Mutating a minibinder against HupJ

The target is the hydrogenase expression/formation protein HupJ from Bradyrhizobium diazoefficiens.

Target sequence: MTGSAPNPDADAVAWGDLLAGSYREIGERAMRDLPIYNDALGVEAVGFRAFNGTIVGIMVTPWFMNVVLPASAVAQATSGATARIRFPAGDIEFTISEVGQIGRIASCSLFSPMFQFADMDAARATAEAALAELMLPADSEEAVRRREPATTPIDRRNFLRGTLTERRG

Starting binder sequence: ERERIPLEALDNGDLIMHFIDDPSEPDDDSVKAFLIMRYNDDGGEYQERHLYVRIRRDEDGKPYLEVLEER

Computed backbone of the complex, before any changes:
């Protein structure tokens, strides 16, 4: 059935699944026998959705959990460069990299390595909480109420200090 | 000669890895990554290295990170 109207959320899920397939291939080829590989986990695209005319989601793997977007969300980015992307929670710095046939992506590290996660249920729940955190405006009543607990499901204060803490230049 | 980082050495640090699988090098199917190693040194001071690395294996099949570039 190809006659359906465009569905940006379904497109985002499909892109996340393609990216997950690439990371599964990388995992089998290069990562599964490394000491940073958590055997209790697999590769899963979590919460991929349309966002500001692009796609965002979280990629969970046995060796990292990252927020990811296609690099088309960032103009003129070369591999290895950084770019800031605005979320309701604040501006977040991303690194541009290249993944096989997917092409360039922007990624922001949430966890690496992943040994604090006992199973995919724990990793997925944390990924879902991180996405909810990103989409919660920083000055909302709920964000103020959650500012300490929102960073502590696994990583106490480092998530917000490392990604959302603003420094004046 | 390029620096080699044994993967056992990574037990003491946080890693941020942004993996690259660059198809423009068809003779080299090794995985590359931008790596940030964060750790506290012996004096307790925060240290951070920004590396471009390639995952390689020695003759015994043991993996290591080959440092291609430090930023």
């Amino acid at each position: 059935m190809t006659g359906s109207a465009p569905n940006p959320d379904a497109d985002a899920v499909a892109w996340g699944d393609l990216l997950a397939g690439s990371y599964r291939e990388i995992g089998e080829r290069a990562m599964r026998d490394l000491p940073i590989y958590n055997d209790a986990l697999g590769v899963e695209a979590v919460g991929f959705r349309a966002f500001n005319g692009t796609i965002v989601g979280i990629m969970v793997t046995p060796w990292f959990m990252n927020v990811v977007l296609p690099a088309s969300a960032v103009a003129q980015a070369t591999s290895g460069a950084t770019a800031r992307i605005r979320f309701p929670a604040g501006d977040i710095e991303f690194t541009i990299s290249e993944v096989g046939q997917i092409g360039r992506i922007a990624s922001c590290s949430l966890f690496s390595p992943m040994f604090q996660f006992a199973d995919m249920d724990a990793a997925r729940a944390t990924a879902e909480a991180a996405l909810a955190e990103l989409m919660l405006p920083a000055d909302s009543e709920e964000a103020v109420r959650r500012r300490e607990p929102a960073t502590t499901p696994i990583d106490r204060r480092n998530f917000l200090r490392g990604t959302l803490t603003e420094r004046r230049g | 000669e390029r620096e080699r980082i044994p993967l056992e050495a990574l037990d003491n640090g946080d890693l941020i890895m942004h993996f690259i699988d660059d198809p423009s090098e068809p003779d080299d199917d090794s995985v590359k990554a931008f790596l940030i190693m964060r750790y506290n040194d012996d004096g307790g001071e925060y240290q951070e290295r920004h590396l471009y690395v390639r995952i390689r294996r020695d003759e015994d099949g043991k993996p290591y990170l080959e440092v291609l570039e430090e930023r």

Every gain, loss and neutral effect described here, like every structure, is a computational estimate rather than a measurement.

Q: How would you describe the impact of I20N, P23L and F34L on binding?

A: Negative, by prediction, so the starting binder remains the template, the best design so far. In the template, I20 rests against target E98, P23 against target G100, and F34 against target S79 and G80. The candidate cannot be placed reliably on HupJ, so its contacts offer no explanation.

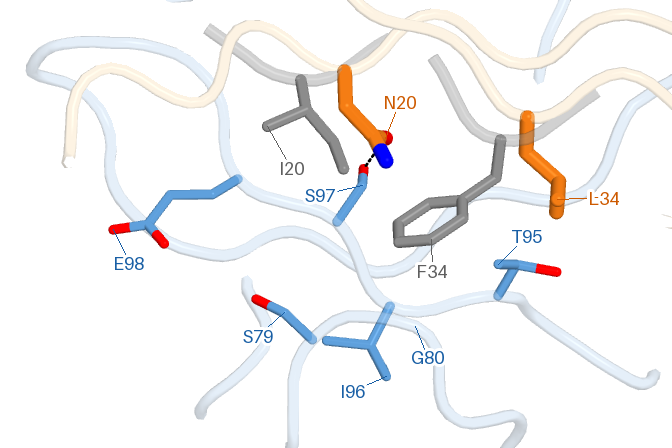
I20N and F34L, with old side chains in gray, new ones in orange, and target S79, G80, T95 and E98 among the residues in blue. Only one of the repeated predictions is pictured each time, with dashes for its possible hydrogen bonds; the text follows the consensus of the predictions, so the two can differ.

Q: Any binding penalty from I16N, P23T and I55V?

A: None predicted, and no bonus either, so the template stays. On the binder's first strand, N16 still touches target S109 and adds a hydrogen bond to it, suggesting that this site accepts a polar group. Binder T23 loses the contact with target G100, while V55 trades target M31 for L34.

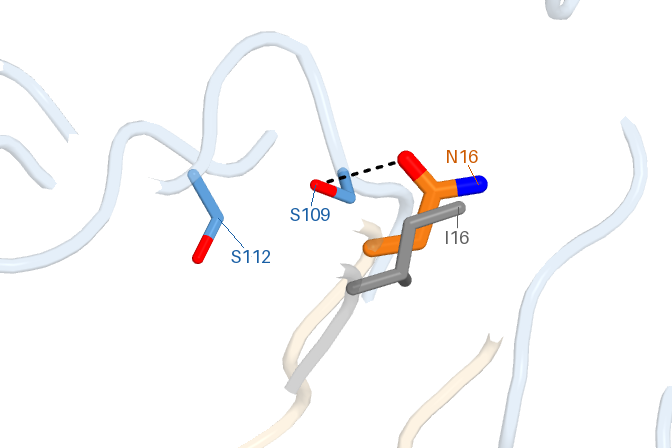
I16N beside target S109 and S112.

Q: Do D11V, I16D and R57K damage binding to the target?

A: They don't; predicted binding improves greatly, and this candidate becomes the template. In the binder's helix, D11 has no stable partner, whereas V11 meets the hydrophobic target residues P35 and F115. Binder D16 stays against target S109 and adds a salt bridge to R157, while K57 gives up the arginine's bridge to target D33. The added packing and charge pairing plausibly outweigh that loss, though no mutation is isolated.

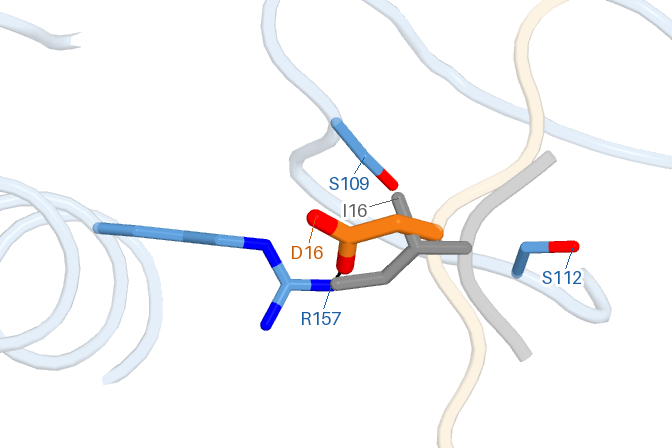
I16D with target S109, S112 and R157.

Q: What is the impact of I20F on binding?

A: Probably negative, in the model, and it is not kept. This binder loop residue holds on to target S97 but exchanges E98 for S79. Next door, binder F19 loses target Y23 and I26, so the ring may be unsettling its neighbor.

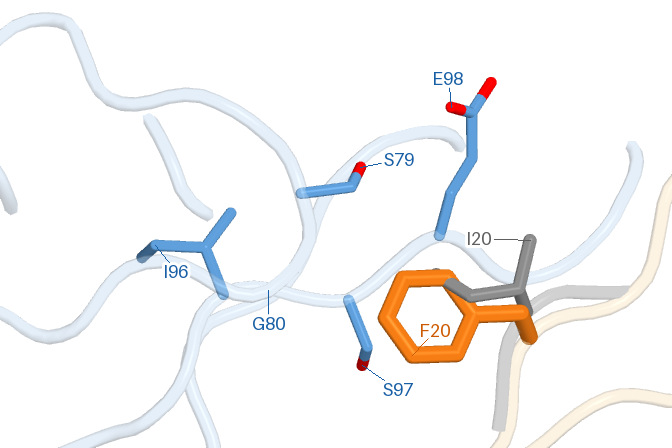
I20F near target S79, S97 and E98.

Q: Any binding penalty from V11I, D14E and I20F?

A: Neither a penalty nor a bonus is predicted, and the template stands. Binder I11 adds target I36 to the valine's contacts, E14 preserves the first strand's salt bridge to target R161, and F20 lies against target G80 and S97. The two conservative mutations might offset a cost from F20, but their effects cannot be separated.

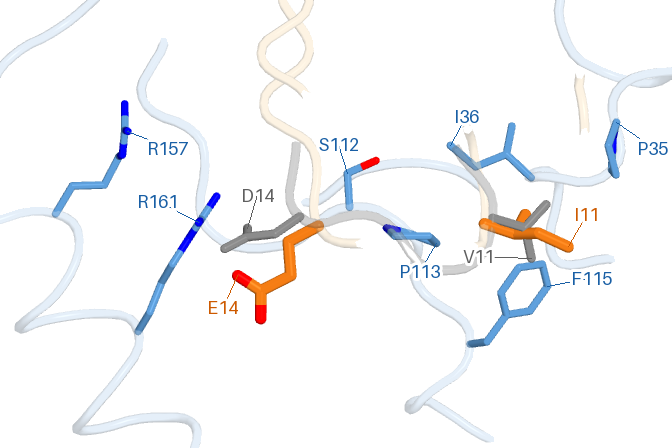
V11I and D14E with target P35, I36, F115 and R161.

Q: Does F19H damage binding to the target?

A: It doesn't; predicted binding is stable, and the template keeps F19. On the first strand, histidine fills the same pocket of target Y23, I26, M31, W63 and F64, adding a hydrogen bond to W63. Elsewhere, binder D16 loses its bridge to target R157. The pocket seems to accept either flat ring.

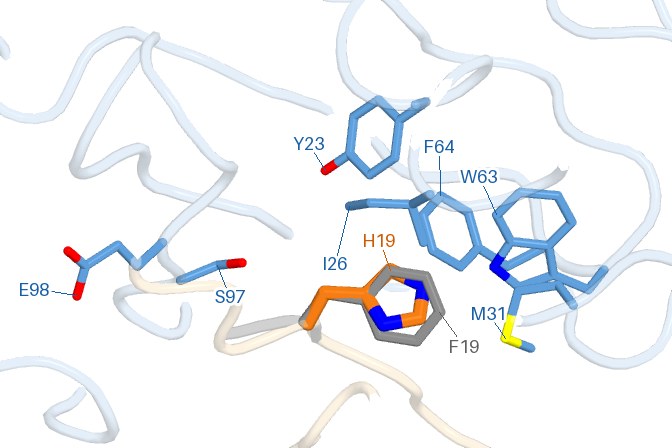
F19H among target Y23, I26, M31, W63 and F64.

Q: How would you describe the impact of D21M?

A: Negative, according to the prediction, so it is dropped. In the binder's loop, D21 forms a salt bridge with target R29 and backbone hydrogen bonds with E98 and G100. With methionine the binder shifts, and M21 sits against target Y23, W63 and F64. It may be competing for the pocket that binder F19 occupies in the template, pulling the first strand out of line; binder L15 also loses target S112.

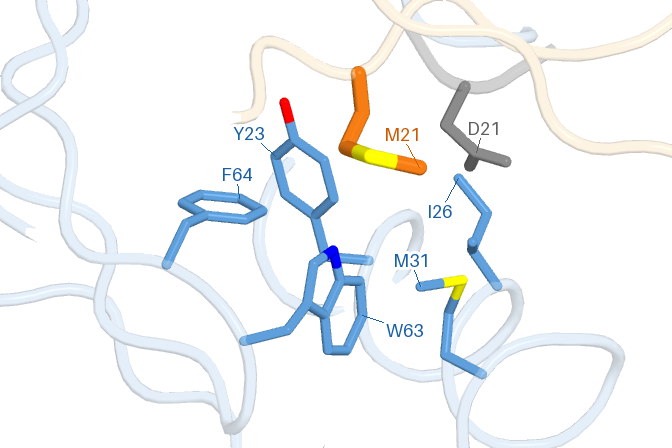
D21M with target Y23, W63 and F64, the old binder laid onto the new pose.

Q: Any binding penalty from G13A, I20Y and Y52F?

A: None; it's a predicted bonus, and all three enter the template. Binder Y20 contacts target S79 in place of S97 and E98. On the third strand, F52 settles against target S79 and G80, where the tyrosine had no lasting contact. Binder A13, like the glycine, only grazes target S112 and P113. Better coverage around target S79 may explain the gain, which comes even as binder D21 loses its bridge to target R29.

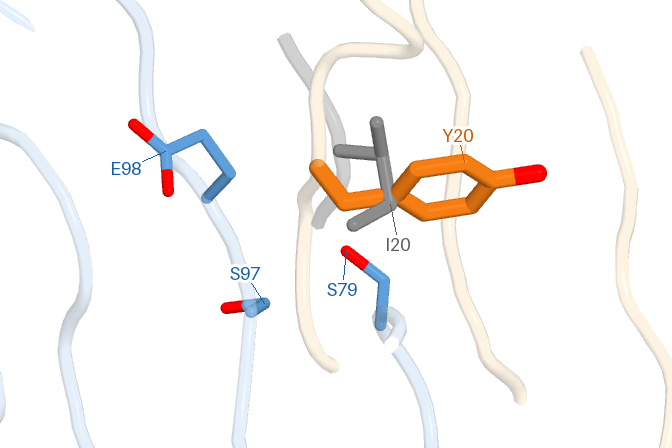
I20Y with target S79, S97 and E98.

Q: Do D14Q, L15Q and V31Y damage binding?

A: They do; predicted binding suffers, and the template is unchanged. Binder Q14 loses the salt bridge to target R161 and lies against E166 and R167. Binder Q15 keeps its backbone bonds but replaces leucine's packing against target S112 and P113 with a hydrogen bond to S112. In a binder loop, Y31 adds a hydrogen bond to target R29. The new polar contacts apparently do not repay the lost charge pairing and packing.

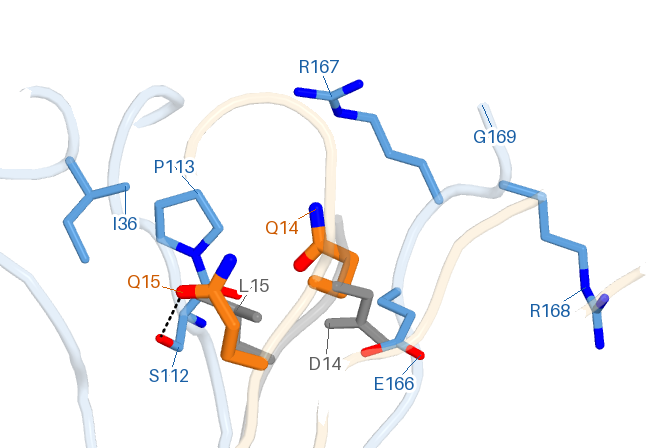
L15Q and D14Q near target S112, P113, E166 and R167.

Q: What is the impact of E8W, A13I and D16Y?

A: Strongly negative, by prediction, and none is carried forward. Binder E8 and A13 only brush the target, whereas D16 pairs with target R157 and R161 in the template. Replacing that acid with a bulky, neutral ring is the natural suspect, but the candidate has no trustworthy bound structure, and the other two enlarged side chains could contribute.

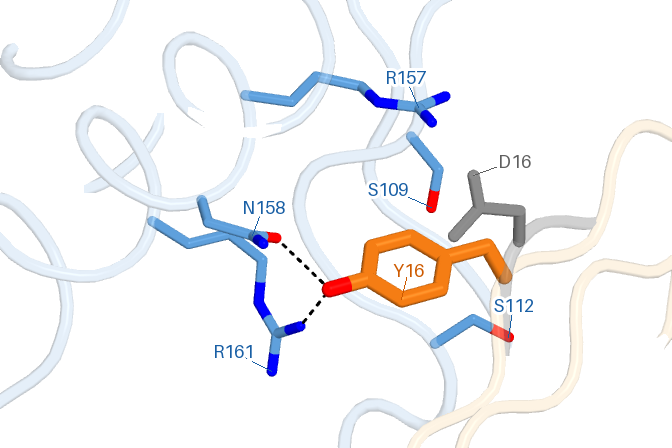
D16Y with target S109, R157 and R161.

Q: Any binding penalty from V11R, D21F and F34Y?

A: Yes, a predicted penalty, so the template stays. Binder R11 keeps target P35 but loses I36, and its charge seems a poor match for that hydrophobic patch. Binder F21 loses the hydrogen bonds to target E98 and G100, and hardly reaches E98. On the second strand, Y34 touches target G80 and T95 just as phenylalanine does, making the other two mutations likelier causes.

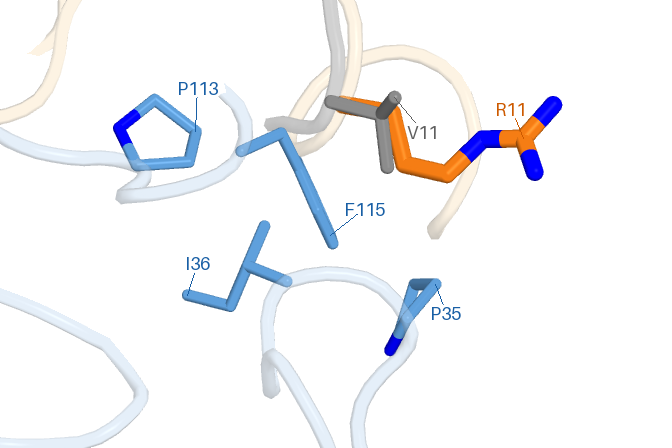
V11R near target P35, I36 and F115.

Q: Do D14E, Y20F and D21K damage binding?

A: They don't; modelled binding is stable, and the template is retained. Binder E14 swaps the bridge to target R161 for a hydrogen bond to N158, and F20 only skims target S79 and E98. Binder K21 leans on target E98 without the aspartate's hydrogen bonds. A regained backbone bond between binder F19 and target E98 may compensate.

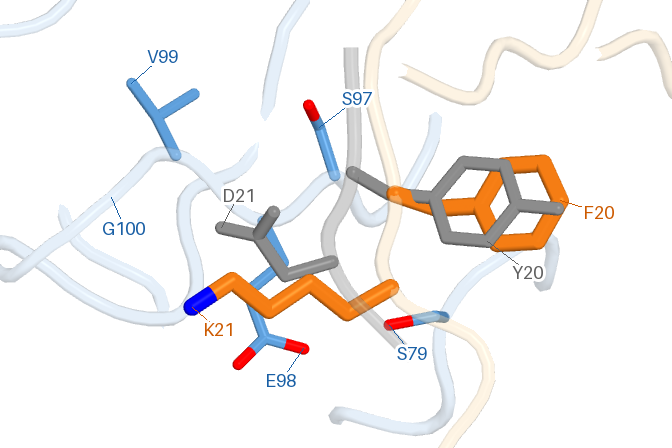
D21K and Y20F with target S79, E98 and G100.

Q: How would you describe the impact of A13N?

A: Negligible, as computed, so A13 stays. Both side chains sit at the fringe of target S112 and P113, which suggests that this binder loop position gives a modest substitution little to act on.

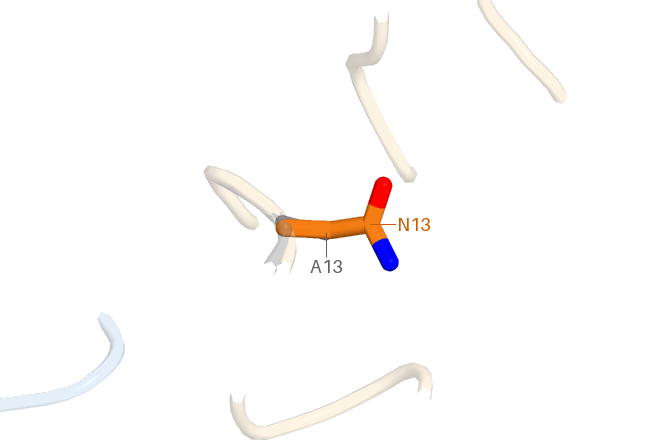
A13N, with no target residue close enough to draw.

Q: Any binding penalty from D21P?

A: None expected, and no bonus either; D21 remains. Proline has no backbone NH to donate, and it rests against target E98 without the aspartate's bonds to E98 and G100. Binder F19 again recovers its backbone bond to target E98. In this template, position 21 evidently does not need a negative charge.

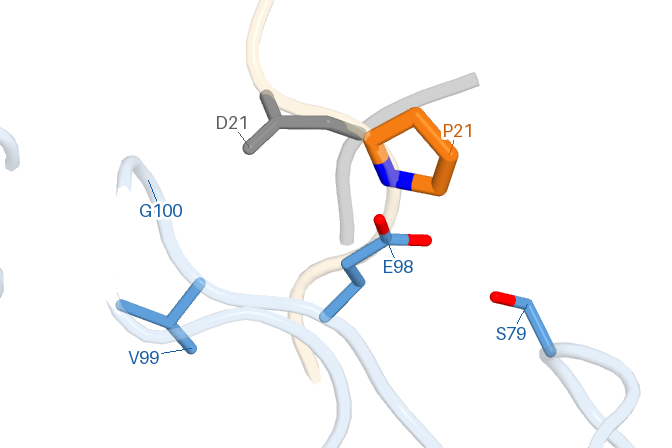
D21P beside target E98, V99 and G100.

Q: Does F52Y damage binding to the target?

A: It doesn't; predicted binding holds steady, and the template keeps F52. Tyrosine replaces packing against target S79 and G80 with a hydrogen bond to the S79 backbone. Since this reversal makes little difference, the earlier gain from G13A, I20Y and Y52F probably does not depend on F52.

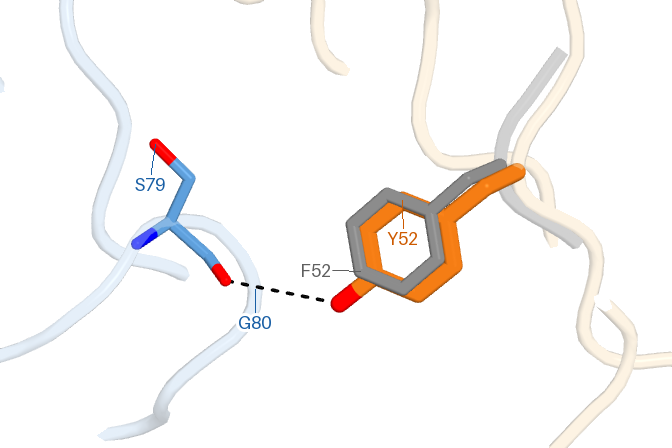
F52Y beside target S79 and G80.

Q: What is the impact of L10S, V31D and I36W?

A: Strongly negative in the model, and the candidate is set aside. In the binder's helix, S10 loses leucine's contact with target I36, and neighboring V11 loses target P35. Binder D31 gains a salt bridge to target R29 but leaves I26. Binder W36, on the second strand, reaches target T82 and I154 from a previously idle position. Lost hydrophobic packing may be responsible, though the tryptophan's bulk could also disturb the fit.

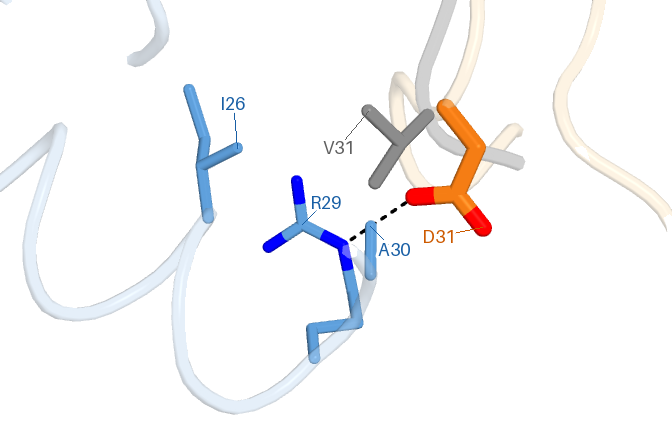
V31D with target I26, R29 and A30.

Q: Any binding penalty from I55L?

A: None; it's a slight predicted bonus, and L55 joins the template. On the third strand, isoleucine only grazes target A30, M31 and L34, while leucine sits properly against A30 and L34. Its different branching seems to suit this surface. Binder V31 loses target A30, which may limit the gain.

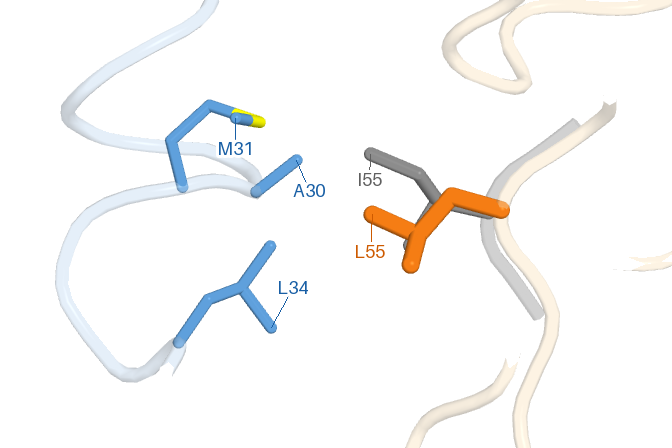
I55L with target A30, M31 and L34.

The best design overall carries D11V, G13A, I16D, I20Y, Y52F, I55L and R57K. It is predicted to bind far better than the starting binder, with a confidently modelled interface.

Final binder sequence: ERERIPLEALVNADLDMHFYDDPSEPDDDSVKAFLIMRYNDDGGEYQERHLFVRLRKDEDGKPYLEVLEER

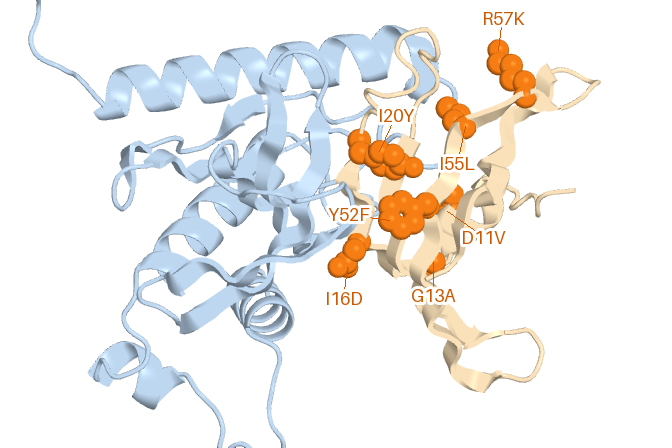
The whole final complex, with the target in pale blue, the binder in pale orange, and side chains that differ from the start as orange spheres.

The predictions favor a binder built around its first strand. Binder L15, M17 and F19 make backbone hydrogen bonds to the target, and H18 lies against target T95 and S107 through S109. Position 19 suits a flat ring, phenylalanine or histidine, in the pocket around target W63 and F64. Acids at binder positions 14 and 16 complement target R161 and R157, with leucine between them covering target S112 and P113.

They also favor hydrophobic cover for the target's L34, P35 and I36 loop, supplied by binder L7, L10, V11 and L55. Near target S79, the preferred design has tyrosine at binder position 20, with phenylalanine or tyrosine about equal at 52. Among the gains, only the small one from L55 is isolated; the others are inferred from grouped mutations.

The predictions argue against polar replacements at binder positions 10, 11 and 15, removing the acids at 14 and 16, and tyrosine or aspartate at 31, though these too are tested only in combination. Position 21 tolerates aspartate, proline and, in combination, lysine, but methionine and possibly phenylalanine are best avoided. An extra hydrogen bond or salt bridge does not guarantee better predicted binding, especially when it comes at the expense of hydrophobic packing.